The surface this nanobody covers on its target, a Dabb family protein from Alicyclobacillus, has two parts: a helical stretch mixing polar and hydrophobic side chains, and a neighbouring, largely hydrophobic patch of strands. The structures we will discuss, and every gain or loss in binding, come from computation rather than measurement.

Here is the target: MVEHVVLFKFGPHTTDEQMQECIEKAATLQDEIPGIVDFVAGRDFSGRNQGFQVGLTVRFKDREALDHYIPHPKHQEFVQYTLDIGRQDIIVLDFEI

And here is the starting nanobody: EVQLVESGGGLVQPGGSLTLSCAASGSTSSIDYMAWYRQAPGKKRELVAGITRSGNPLYMDSVKGRFTISRDNAKNSVYLQMNSLRAEDTAVYYCAAIRISPYNDYDDTTYWGQGTLVTVSS

A model of the two together, with the target as the first chain:
């Protein structure tokens, strides 16, 4: 299995409501894109985030499921939404479990 | 720096078949994923089928069981076998090649072909 971890940094005009909507929209991807075993997203509560306020993890059955996820139109719509609400940076980690 | 050339489009009757081909040239060693998209008049471009570097396919529900995507990495080519064609399959079909960013999946590069028209009509 593959774990795909993403941390988002949003700009100063991005609201708490927009970040919550981002989390909710991300969660719908597991129902729309095949090969997802588990999906979790949330807002940082710790303050140790270095400006990355929202995180998500996506567990895929294998590397090929991740490879199909990336170009999937539902994922691309989500990527565009993150830009629309003010995404300034991300960090991505991919590892096998 | 990747060029994509589609071929094989044309006019076909309902229930007929066509094979689309797409040849990639240029900096092709960086291509991680290839796909076919289509755009019908007045509609948004939509994914039809994708294929990984290792040859693992994915199909949208509207074409599953009727279309087959395949890839020849030695020829840098991708193919779409379209069977049991319907009027709603009428569209311009675009080949796409995706280079996945070495940094993240939010900054990938997509290269597009010029499109090839498929018309399914009696």
């Amino acid at each position: 299995m593959v774990e795909h971890v993403v941390l988002f940094k949003f700009g100063p005009h991005t609201t708490d409501e927009q970040m919550q909507e981002c989390i909710e929209k991300a969660a719908t991807l597991q129902d729309e894109i095949p090969g997802i075993v588990d999906f979790v997203a949330g807002r940082d509560f710790s303050g140790r985030n270095q400006g990355f306020q929202v995180g998500l993890t996506v567990r895929f059955k294998d590397r090929e499921a991740l490879d199909h996820y990336i170009p999937h139109p539902k994922h691309q719509e989500f990527v565009q939404y993150t830009l629309d609400i003010g995404r300034q940076d991300i960090i991505v980690l991919d590892f096998e479990i | 720096e990747v060029q994509l050339v589609e071929s094989g489009g044309g006019l076909v009757q309902p229930g007929g078949s066509l094979t689309l081909s797409c040849a990639a040239s240029g900096s092709t060693s960086s291509i991680d994923y290839m796909a076919w998209y289509r755009q019908a008049p007045g509609k948004k471009r939509e994914l039809v089928a994708g294929i990984t570097r290792s040859g693992n396919p994915l199909y949208m529900d509207s074409v599953k069981g009727r279309f087959t995507i395949s890839r020849d990495n030695a020829k840098n080519s991708v193919y779409l076998q379209m069977n049991s064609l319907r009027a709603e399959d009428t569209a311009v079909y675009y080949c796409a090649a995706i280079r996945i960013s070495p940094y993240n999946d939010y900054d990938d590069t997509t290269y597009w072909g010029q499109g090839t028209l498929v018309t399914v009509s009696s």

Numbering runs sequentially along each chain, without an antibody scheme. Mutations are always in the binder, and each trial is compared with the parent, the best design so far.

## Trial 1: S54H+Y106Q

S54, in CDR2, hydrogen-bonds to target E64, while Y106, in CDR3, lies against target V6, F8, V79, R87 and I90. With both replaced, the variant is predicted to bind worse. It has no reliable pose, so we cannot trace the loss to either mutation.

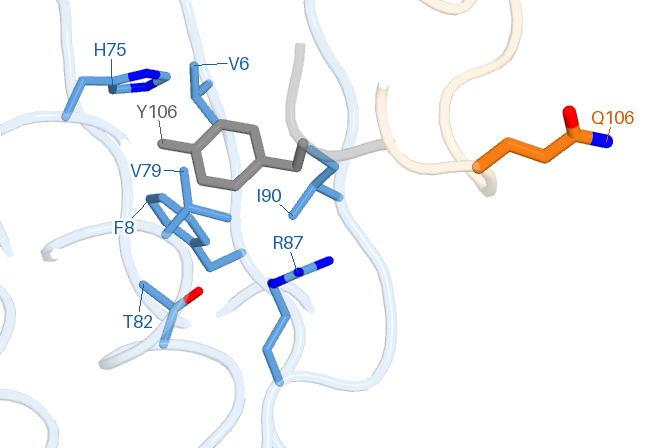
Y106Q overlaid on the parent's pose near target V6, F8, V79 and I90, with the old side chain gray, the new one orange and target residues blue. In every panel, a dashed line is a polar contact in that particular model; the description keeps to bonds found in a majority of the models.

## Trial 2: N56K+D105M

N56, in CDR2, touches target E64 and hydrogen-bonds to H68. D105, in CDR3, hydrogen-bonds to target H4 and H75 and touches I70. The pair underperforms in silico, and its placement is uncertain. Both new side chains are longer, and either might fit poorly.

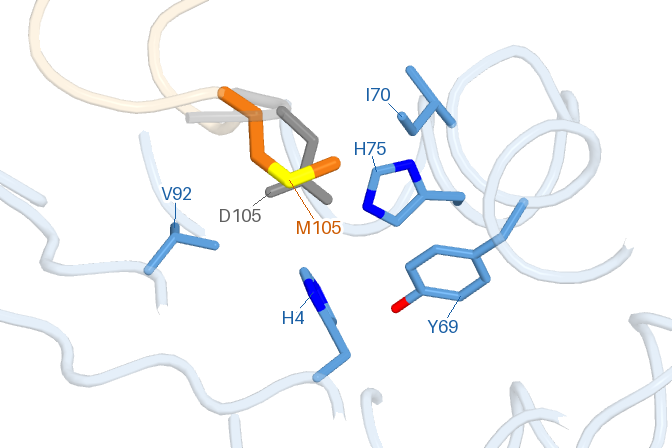
D105M among target H4, I70, H75 and V92.

## Trial 3: N56S+P57A

Now N56, beside target E64 and H68, shrinks to serine, and P57, which only grazes H68, becomes alanine. The modelled interface improves, and this becomes the parent. The contacts are essentially unchanged and don't explain the gain. Perhaps a smaller side chain or a freer backbone lets CDR2 settle more comfortably.

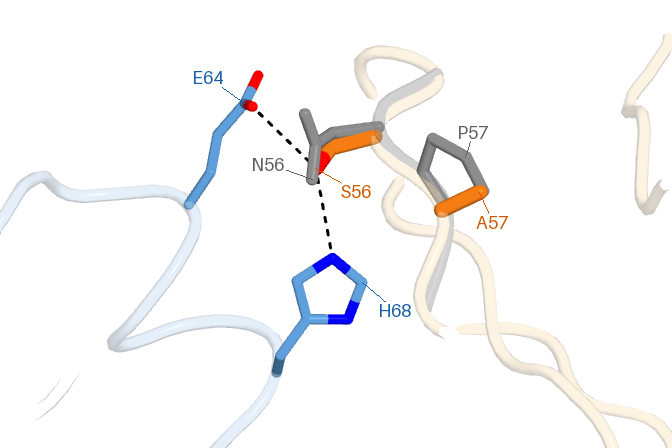
N56S+P57A beside target E64 and H68.

## Trial 4: L58F

L58, in CDR2, rests on target P34 and H68. What happens with an aromatic ring here? Predicted affinity is far lower, and no dependable pose emerges. Phenylalanine is still hydrophobic, so its bulk or shape is the likely problem.

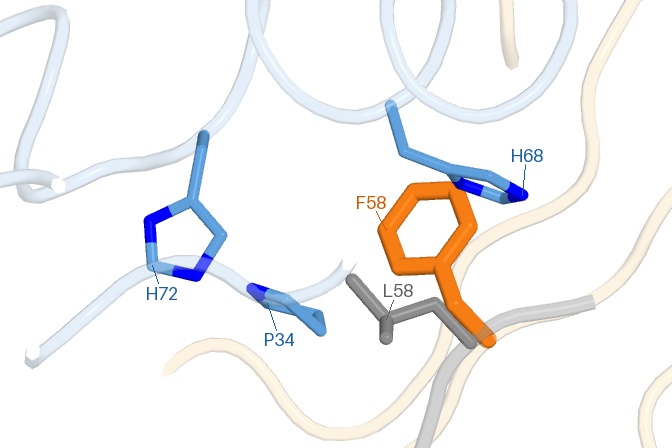
L58F overlaid on the parent's pose, near target P34, H68 and H72.

## Trial 5: S56T

S56 touches target E64 and hydrogen-bonds to H68 through both backbone and side chain. Threonine keeps the hydroxyl and adds a methyl. The variant is far inferior by the score and cannot be placed with confidence. A branch so near the backbone may crowd this polar contact.

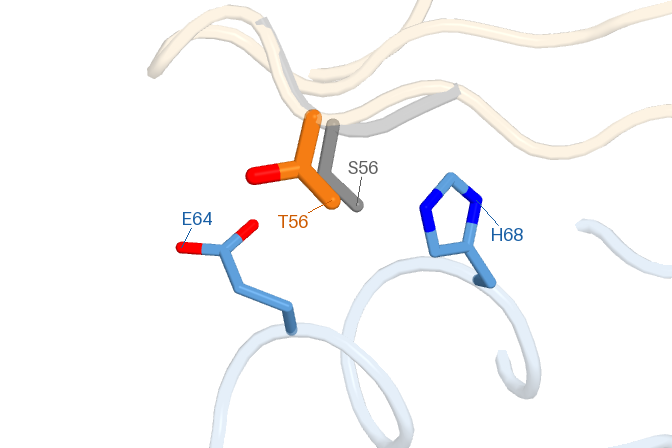
S56T next to target E64 and H68.

## Trial 6: A57Y+I98K

A57 hardly meets target H68, whereas I98, in CDR3, sits against target P71. The modelled interface deteriorates sharply, leaving no trustworthy pose. A charge against proline's nonpolar ring could be costly, but so could a bulky tyrosine in CDR2.

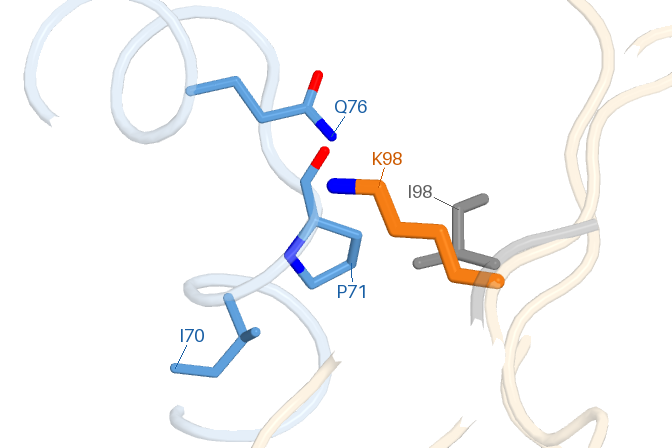
I98K overlaid on the parent's pose, near target I70, P71 and Q76.

## Trial 7: D105P

In the current parent, D105 has no consistent contact with the target. With proline there, the nanobody is predicted to bind far better, and we carry the mutation forward.

P105 packs against target I70 and V92. Binder Y106 also gains contact with target H4, while binder N104 lets go of target I90. Proline plausibly helps by removing a charge from a hydrophobic patch and stiffening the loop.

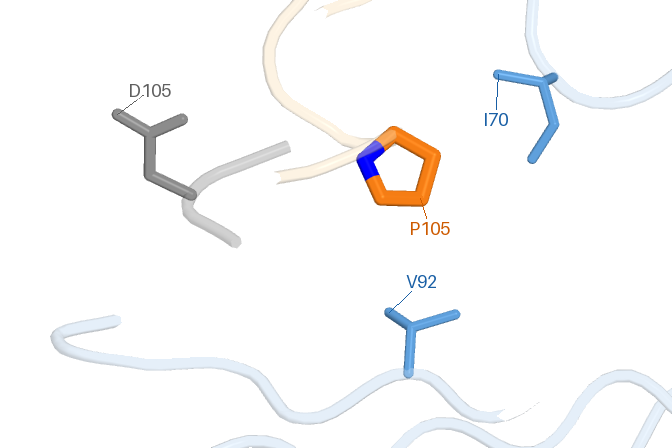
D105P beside target I70 and V92, with the old binder overlaid on the new pose.

## Trial 8: L58V+T110I

We shorten L58, which touches target P34 and H68, and replace T110, a CDR3 residue that hydrogen-bonds to target Q76. This pair underperforms badly in silico, with no convincing pose. Valine may fall short of its partners, and isoleucine lacks the hydroxyl, but we cannot separate their effects.

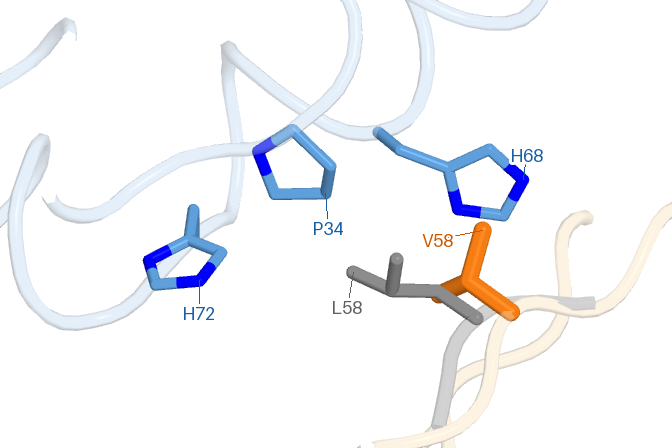
L58V near target P34, H68 and H72.

## Trial 9: D108L

D108, in CDR3, only brushes target I70, P71 and Q76. Leucine is superior by the score and joins the parent. It packs against I70 and P71, so the likely gain comes from covering nonpolar surface that a carboxylate suits poorly.

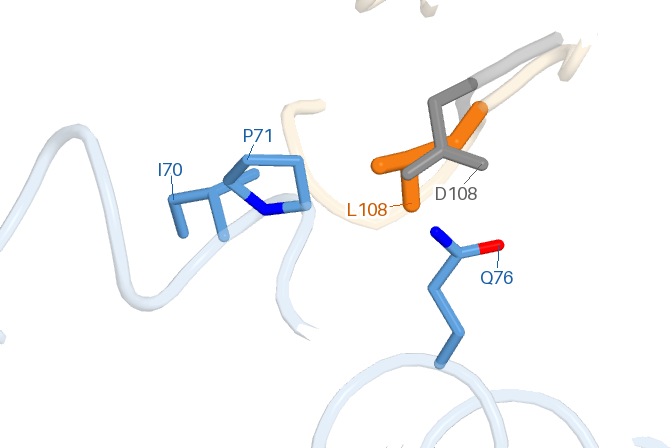
D108L beside target I70, P71 and Q76.

## Trial 10: L58K

Next, the leucine against target P34 and H68 becomes a lysine. Predicted affinity is lower. K58 keeps H68 and forms a salt bridge with target E64, but loses P34. Apparently the charge pair does not repay the lost packing, perhaps because both charges are already well served by water.

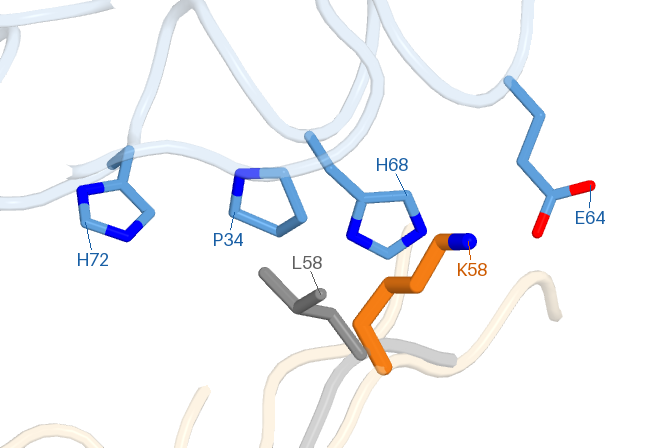
L58K among target P34, E64, H68 and H72.

## Trial 11: L108V

L108 covers target I70 and P71, and valine is a carbon shorter. Predicted binding is about the same, so the parent keeps leucine. V108 touches target Q76 instead, and binder T110 loses its hydrogen bond to that residue. Being nonpolar here may matter more than the exact partners.

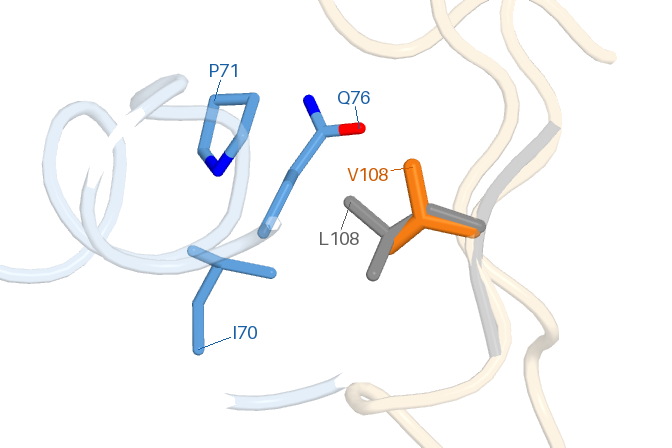
L108V near target I70, P71 and Q76.

## Trial 12: G50T+I100M

G50, in CDR2, scarcely reaches target H68, and I100, in CDR3, leans on target I70. The modelled interface deteriorates greatly.

T50 adds no real contact, and M100 nearly loses I70. Binder Y33 trades target H68 for D67, and framework Y37 loses target P73. This suggests a shift along the helical surface, which either mutation could cause.

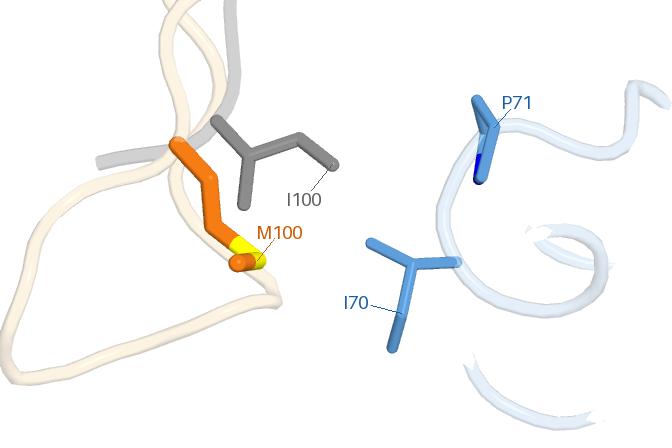
I100M beside target I70 and P71.

## Trial 13: S56T+I100V

In this parent, S56 hydrogen-bonds to both target E64 and H68, and I100 touches target I70. The variant is predicted to bind far worse.

V100 still reaches I70. T56 keeps the E64 and backbone bonds but loses the side-chain bond to H68, and binder T110 loses its bond to target Q76. Threonine is the likelier culprit, given its effect alone in trial 5, though valine may contribute.

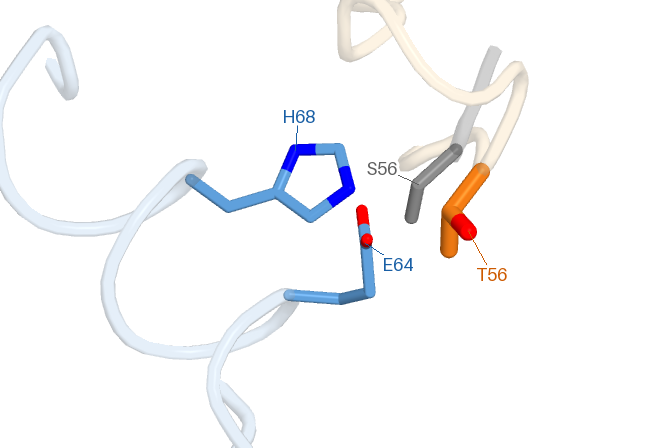
S56T with target E64 and H68.

## Trial 14: P105S

P105 lies against target I70 and V92, and serine is more polar and flexible. The two perform about equally in silico, and proline stays. S105 keeps only I70, and binder T110's bond to target Q76 disappears. So the gain in trial 7 may owe more to removing aspartate than to proline's rigidity.

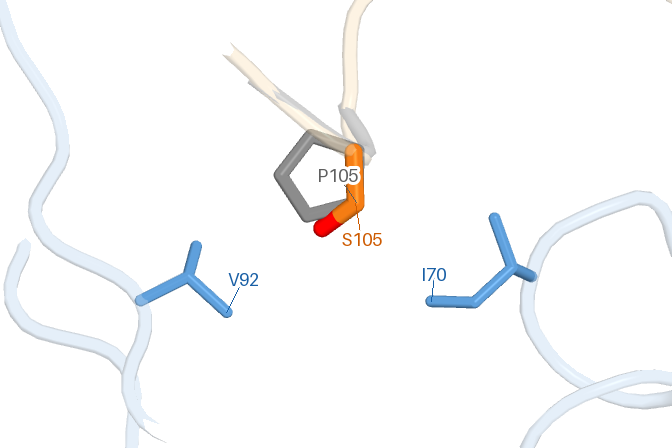
P105S near target I70 and V92.

## Trial 15: Y106Q

Y106 now hydrogen-bonds to target H4 and H75 and also touches V6, F8, V79, I90 and V92. With glutamine, predicted affinity is essentially unchanged, and the parent stands.

Q106 retains V79 and I90 and hydrogen-bonds to target R87, while binder T110 loses its bond to target Q76. The new bond might compensate, but the contacts don't readily explain the tie.

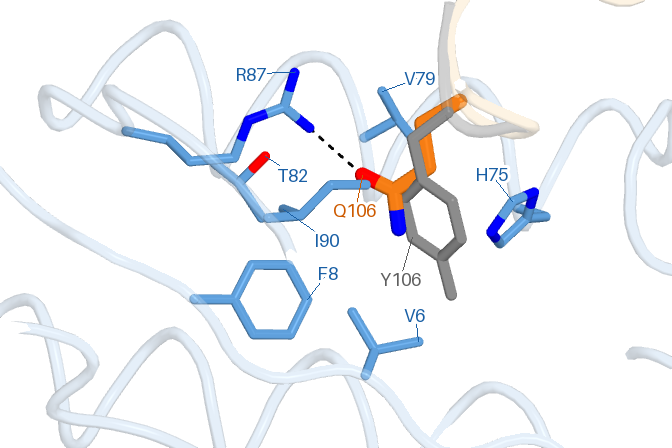
Y106Q among target V6, F8, H75, V79, R87 and I90.

## Trial 16: L58I

Here L58, on target P34 and H68, becomes its isomer. Isoleucine is inferior by the score. It holds H68 but loses P34, as lysine does. With size and hydrophobicity so alike, the position of the branch probably decides the fit.

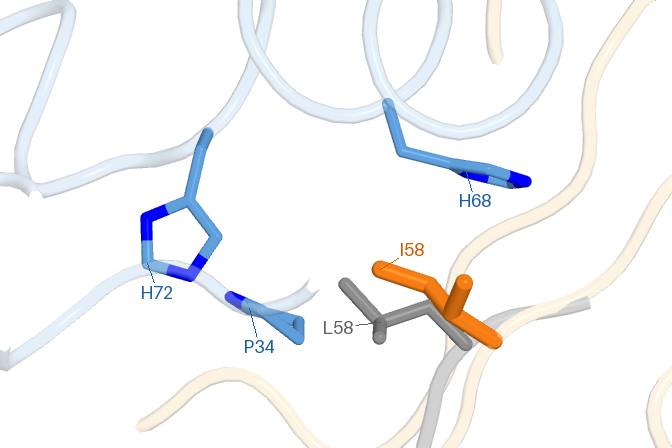
L58I beside target P34, H68 and H72.

## Trial 17: Y106L

Leucine replaces Y106, with its bonds to target H4 and H75 and its broad contact across the strands. The variant is roughly level by the score, and tyrosine stays.

L106 touches only target V79 and I90; binder P105 loses target I70, and binder T110 its bond to target Q76. Tyrosine, glutamine and leucine all reach V79 and I90, which may be enough here.

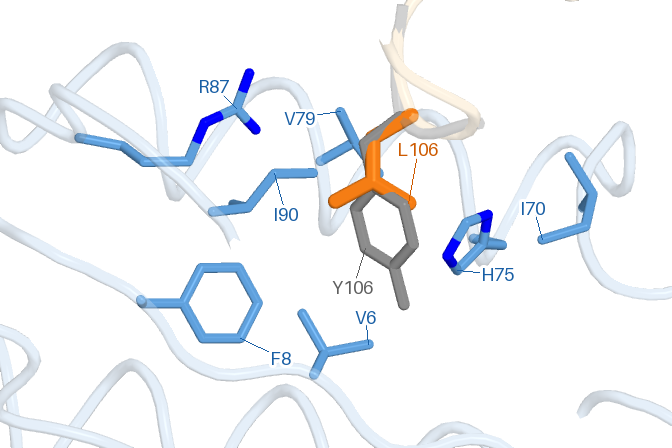
Y106L among target V6, F8, H75, V79 and I90.

## What this target wants

The best design overall comes from trial 9. It carries N56S+P57A+D105P+D108L and is predicted to bind far better than the start.

Its sequence is: EVQLVESGGGLVQPGGSLTLSCAASGSTSSIDYMAWYRQAPGKKRELVAGITRSGSALYMDSVKGRFTISRDNAKNSVYLQMNSLRAEDTAVYYCAAIRISPYNPYDLTTYWGQGTLVTVSS

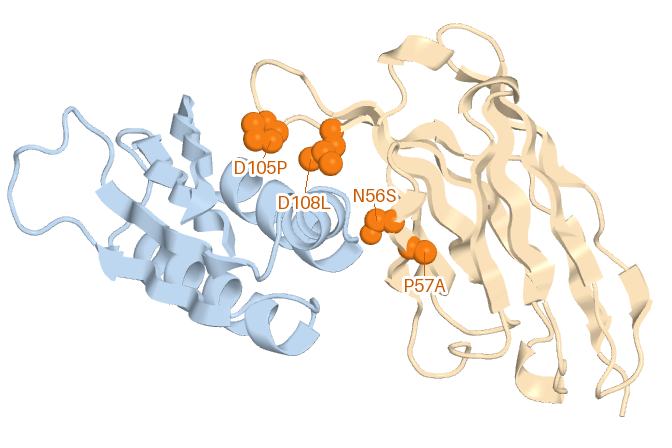
The whole final complex, with the target pale blue, the binder pale orange and side chains that differ from the start as orange spheres.

The predictions favor a precise CDR2 fit around target H68. At binder position 56, that means a small, unbranched serine bonding to target E64 and H68. At 58, it means leucine reaching both target P34 and H68. Binder Y33, I98 and I100, with framework Y37 and L47, add contacts along the helical surface, though none is tested alone.

In CDR3, they favor uncharged side chains near target I70, P71 and V92: proline or serine at 105, and leucine or valine at 108. Position 106 accepts tyrosine, glutamine or leucine, and the hydrogen bond from binder T110 appears dispensable.

They disfavor threonine at 56, phenylalanine, lysine or isoleucine at 58, and aspartate at 105 or 108. In these models, a small change of shape beside target H68 costs more than giving up much of tyrosine's contact with the strands.